A three-helix minibinder on a YceI-like domain: what does each change do?

What is the target? It is a lipid/polyisoprenoid-binding YceI-like domain-containing protein from Rhodohalobacter, and the sequence here may be only one domain of it. Proteins of this family are known for holding greasy, long-chain lipids.

Target sequence: MRRITYLIAITWIAGLLTLSCSESSVGNDDLGLGNATFSVSGDVEGSKSGMADFSGFNMNNLYSWDISIHDFDPQTFSLQFMIVSDSEIEQPSTGTYSIGNEPDSDFTASFTDTEDGFDNSVEYSTLFGEYSGTLTITESGSDVIKGTFSFTAGEENFDPEVPNREVSVTNGEFEARPRMQ

Where does the binder sit? It lies across neighbouring strands and the loops beside them. Greasy target residues are spread through the site: F57, M59 and L62 in one part, M82 and V84 in another, and L127, F128 and F158 in the loops. Among them stand acids: D86, E102, E123 and E156. The binder is a 68-residue bundle of three helices, and helix 3 supplies most of its contacts.

Starting design: MEEILKLLRELKEVKDEEEFFERFFEIYEKIREAEKNGEEDEYSIRMLKRVLAKILYKFQRRQEQENQ

Co-folded model of the target and the binder:
Amino acid sequence: MRRITYLIAITWIAGLLTLSCSESSVGNDDLGLGNATFSVSGDVEGSKSGMADFSGFNMNNLYSWDISIHDFDPQTFSLQFMIVSDSEIEQPSTGTYSIGNEPDSDFTASFTDTEDGFDNSVEYSTLFGEYSGTLTITESGSDVIKGTFSFTAGEENFDPEVPNREVSVTNGEFEARPRMQ
Amino acid sequence: MEEILKLLRELKEVKDEEEFFERFFEIYEKIREAEKNGEEDEYSIRMLKRVLAKILYKFQRRQEQENQ
């Protein structure tokens, strides 16, 4: 499998992984990788920051478009807002969008806690249960999308009878750049 | 619905790329057949597609992390 990431001998200063999201938030801003900050509370507590990007994807007419946020070295979280459609998705314009999993929700959202590594990660999403929020896009251009967000989410468990952990993501701000391939 | 959700849960655990996409396309075809035949309502179909798309995203993210 071909890697899109190249190893660099210099630590965070060298812009290592220029095709990858594996730098500090300060270094990420300098590399045009975007930035985001937010608070999480509930079964996970903390202030988080990371890089932010956006991209569209399709495979056999399953179309998606997403804004993704994560930190790096080590990655302690990932966060995603996703649109899914049977037809091509235009980049969202400025406006206020709903987050949820109702038929008319604009986005779904997930927050994954990877503090204990990817094999021990816990995913919280709006896909199962009554979880919701708001994503506001304040700028929408070819090279940058900016906005704010907040939402609640529950641990992804495919058994709806099991009580799940929950989180609240608040005070989200982001400046997202096109995802590097 | 329960069959497709079970397959989606299993897909989340697949690490091999070839096996992942083989199962991914099988699941997508099952969702499309259920939609065409009216076996599930529009809400359920939309939810299944959202879950499938998220699983694909997570798989690609995991592949990127393993290559670092």

Keep in mind that the structures are computed models and that each verdict on binding comes from scoring those models, not from an experiment. Each design below changes the incumbent, meaning the best design so far.

Q: The first design carries L8G and K12I, both on helix 1. Tell me whether this variant gains or loses predicted affinity for the target.

A: It loses affinity, by a wide margin in the prediction, and the incumbent stays. K12 pairs with target acids E123 and E156 and lies against F158; I12 keeps only F158. L8 has a slight contact with F158, and G8 has none. Glycine is flexible and offers no side chain, so it may loosen helix 1, but the two changes are not separated.

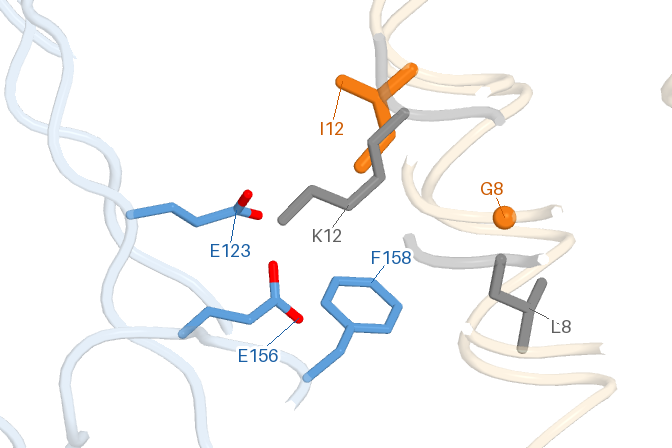
L8G and K12I near target residues E123, E156 and F158, with the old side chains gray, the new ones orange and the target's residues blue. Here and below, any dashes link polar atoms that lie close in one sampled model; the text goes by what most predictions agree on, which may be fewer bonds.

Q: Now M47A and R61L, both on helix 3. Is predicted binding to the target diminished in this variant?

A: Yes, strongly diminished in the model, so the incumbent is kept. M47 rests on the target's F128, while A47 has only a faint contact with N101. R61 covers H70 and hydrogen-bonds to Q75; L61 still covers H70 but loses the hydrogen bond. A likely reason is that alanine is too small to fill the space methionine leaves, though R61L may share the blame.

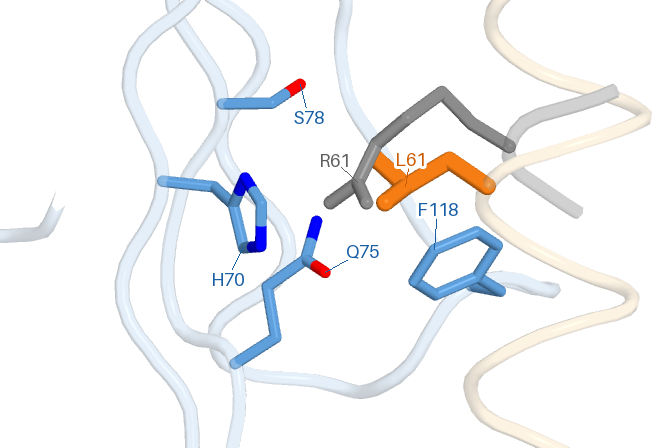
R61L beside target residues H70, Q75, S78 and F118.

Q: Next come E35M on helix 2 and L56K on helix 3. Does the pair favour predicted binding or disfavour it?

A: Disfavours it, heavily, by the computed ranking; the incumbent remains. E35 sits near D86, acid facing acid, and M35 finds no steady partner. L56 lies on F57, but the binder now adopts a different pose, with K56 against F128. Perhaps a charged lysine is a poor replacement for leucine on a greasy surface, though the pair cannot be split.

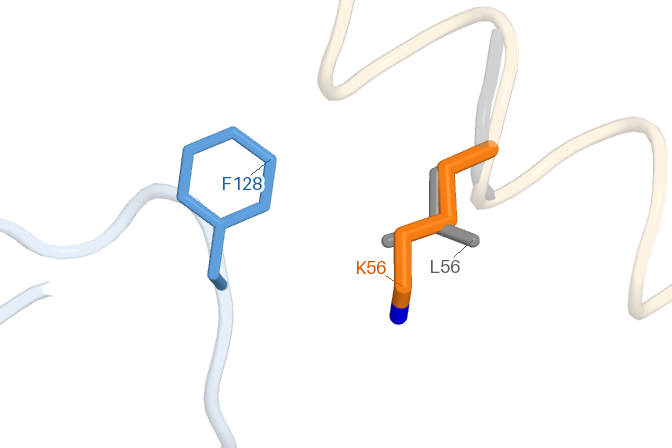
L56K near target residue F128, with the old binder laid onto the new pose.

Q: Take R50Y and Q60E, again on helix 3. Should this design be considered a predicted gain-of-binding variant?

A: No, it is predicted to lose binding, and by a lot, so the incumbent stands. R50 lies against V84, T108 and L127, and hydrogen-bonds to N101 and to the backbone of N101, E102 and S105. Q60 only grazes F57. The model places the new design without confidence, so its contacts cannot be read. Tyrosine lacks arginine's charge and has fewer hydrogen-bonding groups, which may matter here.

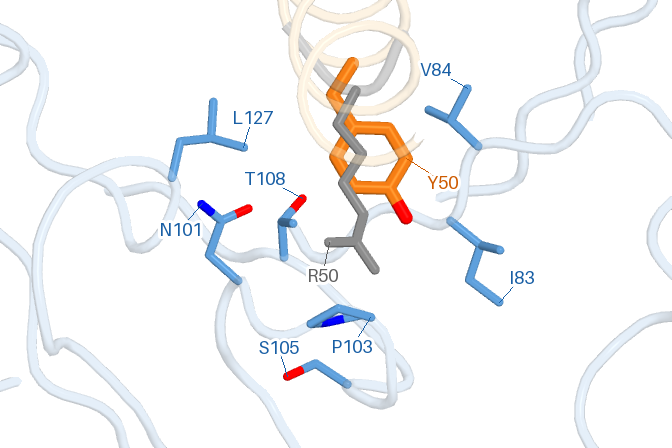
R50Y among target residues I83, V84, N101, P103, S105, T108 and L127.

Q: This design has three changes: Y43R and M47F on helix 3, and Q68N in the tail. Is predicted binding lost?

A: No, it's gained: the design is predicted to be better and becomes the new incumbent. Y43 hydrogen-bonds to the backbone of N101 and packs on E102 and P103; R43 keeps P103 and forms a salt bridge with E102. F47 reaches both L127 and F128, where M47 had F128 alone. N68 gives up only a faint touch on L17. The new charge pair and the larger aromatic ring both plausibly help, but neither is tested alone.

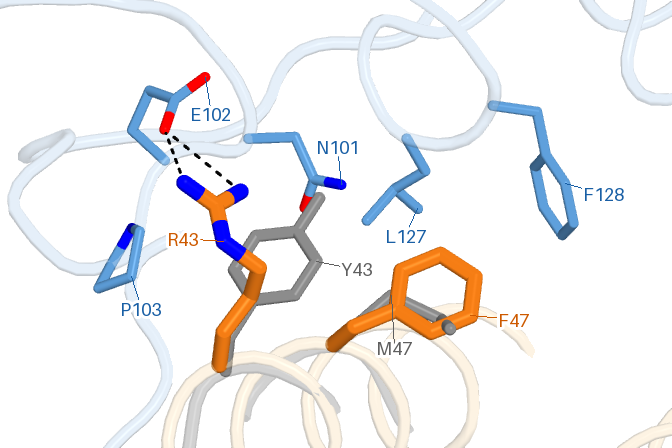
Y43R and M47F facing target residues N101, E102, P103, L127 and F128.

Q: On that new incumbent, try E64H and E66Q, near the end of helix 3. Are they harmful or helpful to predicted binding?

A: Neither, apparently: the predicted ranking is about the same, and the incumbent is retained. None of the four side chains, old or new, has a steady target contact. That fits a neutral result, since a residue that touches little has little to lose.

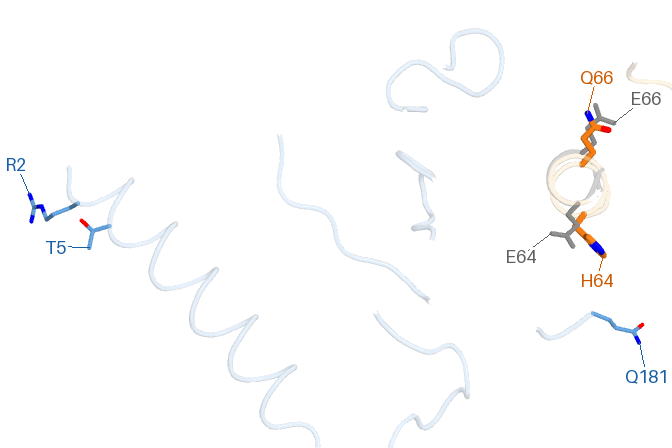
E64H and E66Q with the nearby target residues R2, T5 and Q181.

Q: What of F47A, K58D and Q65L, all on helix 3? Tell me whether this variant gains or loses predicted affinity.

A: It loses a great deal of affinity in the prediction, and the incumbent holds. A47 keeps F128 but drops L127. K58 hydrogen-bonds to T112, and D58 has no steady contact. Q65 hydrogen-bonds to Q75 and packs on F118, and L65 does neither. The pose shifts, and R43 comes away from P103. Three anchors weaken together, so the loss cannot be pinned on one.

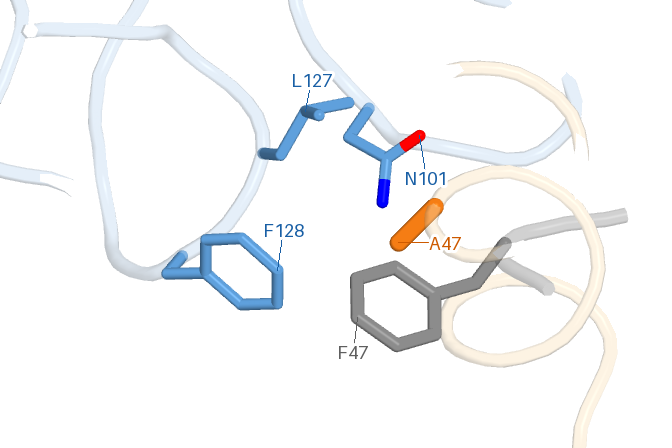
F47A near target residues N101, L127 and F128.

Q: Consider F24W on helix 2 with R46M on helix 3. Is predicted binding diminished?

A: No, it is essentially undiminished in the model, but there is no gain, so the incumbent stays. W24 covers M59 and L62 just as F24 does, perhaps because both are large aromatics. R46 packs on P103 and hydrogen-bonds to its backbone, while M46 merely brushes V84. Nearby, K54 gains M82 and L56 gains M59, as L52 loses L62 and Y57 loses M82.

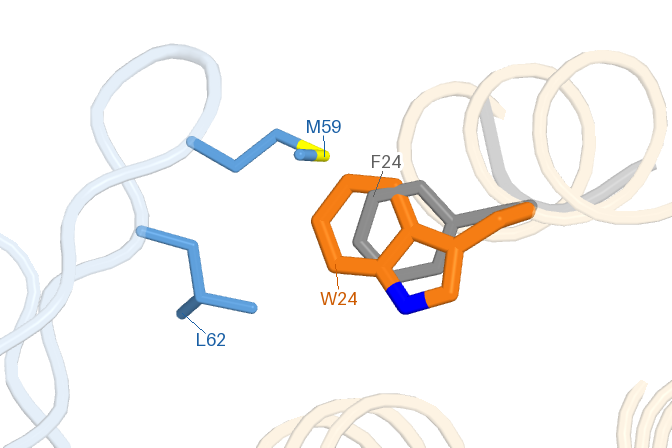
F24W over target residues M59 and L62.

Q: Here position 50 changes again: R50H, together with Q65W. Does this favour predicted binding or disfavour it?

A: Neither, it seems; the computed result is level and the incumbent continues. H50 gives up the backbone hydrogen bonds of R50 but packs on M82, I83, V84, E102, T108 and L127, and hydrogen-bonds to E102 and T108. W65 trades the hydrogen bond to Q75 for packing on H70, Q75, S78 and F118. New contacts may offset the lost ones.

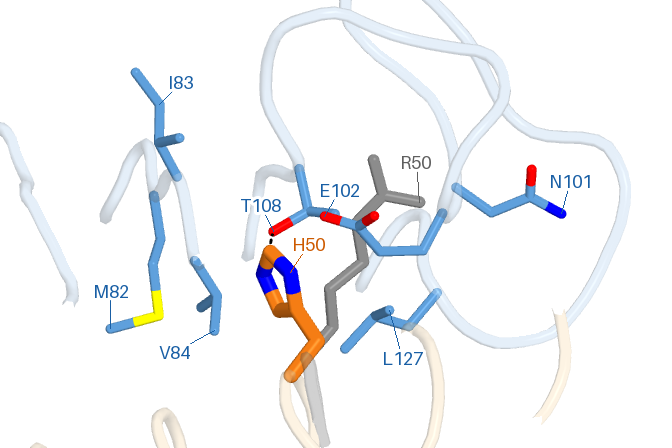
R50H among target residues M82, I83, V84, N101, E102, T108 and L127.

Q: Now R46Q and E66Y on helix 3, with N68Q in the tail. Should this be considered a predicted gain-of-binding variant?

A: No, predicted binding is neutral, and the incumbent is unchanged. Q46 swaps the backbone hydrogen bond at P103 for one at V84. Y66 gains a hydrogen bond to D119, and residue 68 stays without steady contact. One polar side chain replaces another at 46, which may be why little changes.

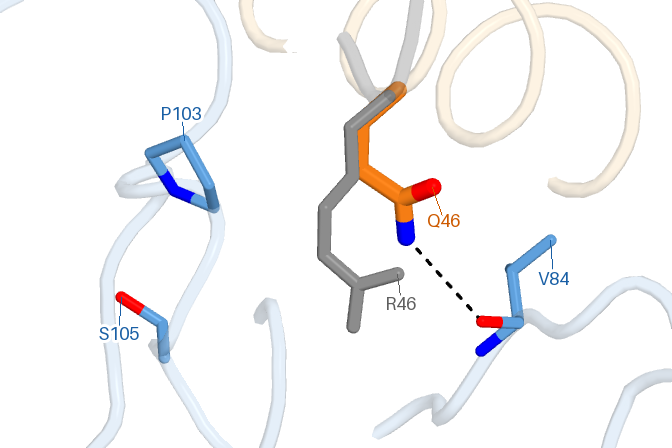
R46Q near target residues V84, P103 and S105.

Q: Next, Y28L on helix 2 and Q60R on helix 3. Is predicted binding lost?

A: No, it's gained: the prediction is better, and this design takes over as the incumbent. Y28 packs on N60 and L62 and hydrogen-bonds to the backbone of N61; L28 keeps only N60. Yet R32 now hydrogen-bonds to N60, and R60 lies firmly on F57, which Q60 barely reached. Arginine's longer side chain may explain that last contact, but the two changes are not separated.

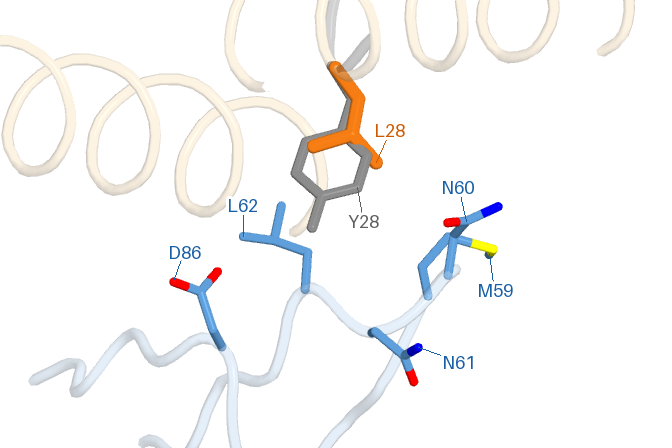
Y28L beside target residues M59, N60, N61, L62 and D86.

Q: On this latest incumbent, try R43K and V51W, both on helix 3. Are they harmful or helpful to predicted binding?

A: Neither, apparently; the model ranks them level, so the incumbent is kept. K43 holds the same salt bridge with E102 and the same packing on P103, as its shared positive charge would suggest. W51 still covers L127 and F128 and adds E156, while K12 loses F158.

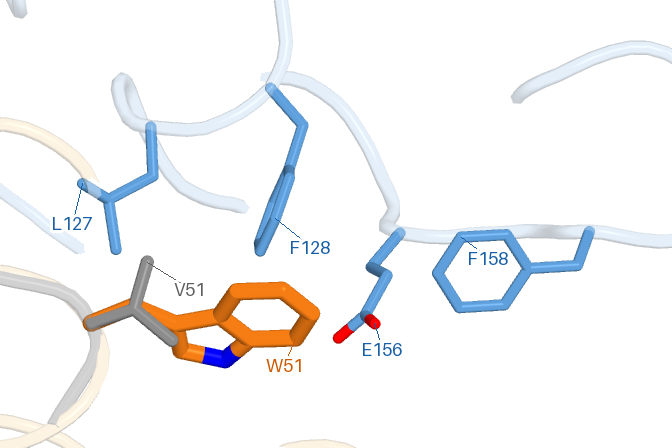
V51W near target residues L127, F128, E156 and F158.

Q: What about K12E on helix 1 with F24Y on helix 2? Tell me whether this variant gains or loses predicted affinity.

A: Neither; predicted affinity is about the same, and the incumbent stays. That is surprising, because K12 pairs with E156, while E12 faces E123 and E156, like charge against like. Y24 keeps M59 but leaves L62. R32 gains a salt bridge with D86, which may compensate, though the contacts do not settle it.

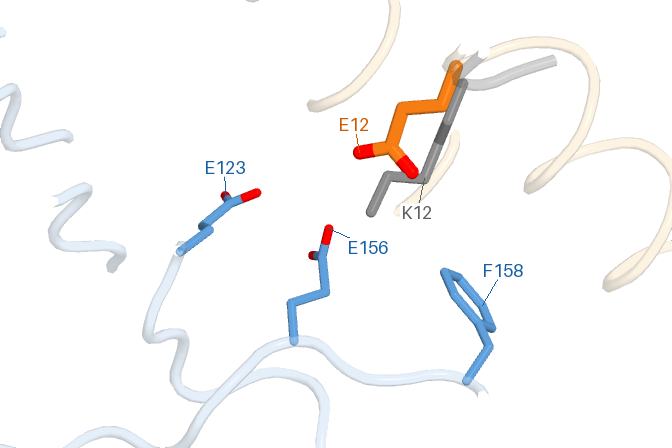
K12E facing target residues E123, E156 and F158.

Q: Here F24Y returns, now with L28Y, also on helix 2, and R46W on helix 3. Is predicted binding diminished?

A: Yes, greatly diminished by the computed ranking, and the incumbent survives. The pose shifts: Y24 moves to E156 and F158, Y28 has no steady contact, and W46 packs on M82 instead of P103. R32 also loses its hydrogen bonds at N60. Tryptophan's bulk at 46 may force the shift, but the three changes arrive together.

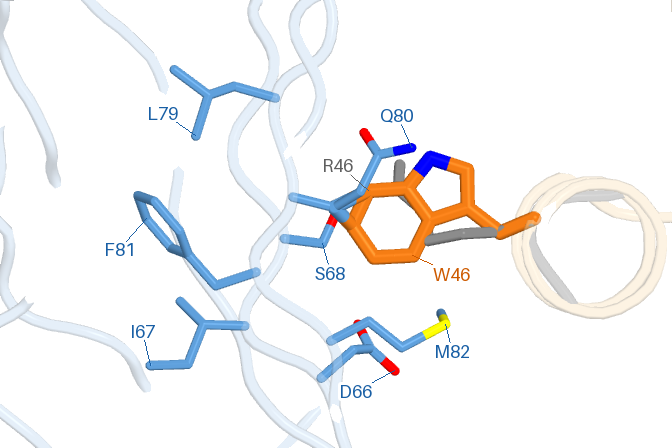
R46W near target residues D66, I67, S68, L79, Q80, F81 and M82, with the old binder laid onto the new pose.

Q: Finally, R46M and R60F, both on helix 3. Does the pair favour predicted binding or disfavour it?

A: Neither, it seems: the prediction is level, and the incumbent stands. M46 only grazes V84 and P103, losing the backbone hydrogen bond. F60 rests on F57 as R60 does; an aromatic ring suits a greasy neighbour.

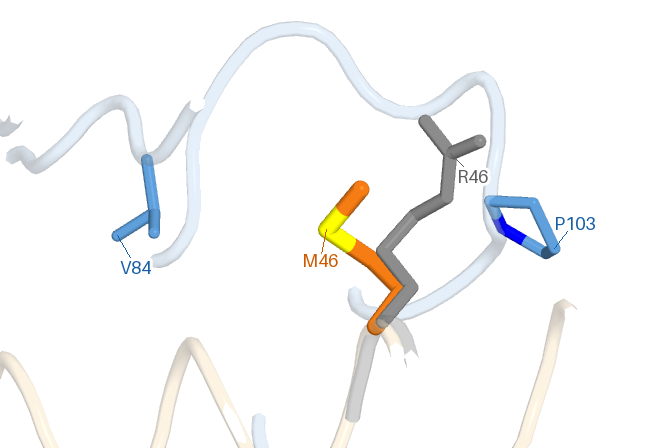
R46M near target residues V84 and P103.

So which design is the overall best? It is the one carrying Y43R, M47F, Q68N, Y28L and Q60R, predicted to be far better than the starting design.

Final design: MEEILKLLRELKEVKDEEEFFERFFEILEKIREAEKNGEEDERSIRFLKRVLAKILYKFRRRQEQENN

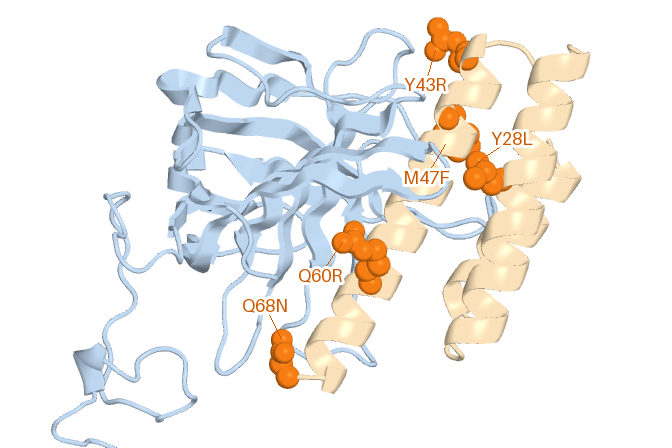
The whole final complex, with the target pale blue, the binder pale orange and the side chains that differ from the start shown as orange spheres.

What, then, does this target want from a binder? The predictions favour a helix 3 that carries the interface. Position 47 wants a large hydrophobic side chain over L127 and F128; both designs with alanine there fall far behind, though never with that change alone. Position 51 accepts valine or tryptophan on the same patch. Position 43 suits a positive charge, arginine or lysine, beside E102. Position 50 suits arginine, and histidine holds level when Q65W comes with it; tyrosine appears only in a design that fails badly in the model.

Around F57, M59 and L62, the models favour leucine at 56, arginine or phenylalanine at 60, and a large aromatic at 24. Leucine at 28 belongs to a predicted improvement, but its own share is unknown. Position 46 tolerates methionine or glutamine, while tryptophan there comes with a shifted pose and a poor prediction.

What should be avoided? The predictions speak against shrinking 47, and they give reason for caution with lysine at 56 or aspartate at 58, each seen only in company. Lysine at 12 makes sensible charge pairs with the target's acids, yet K12E holds level, so its importance remains open.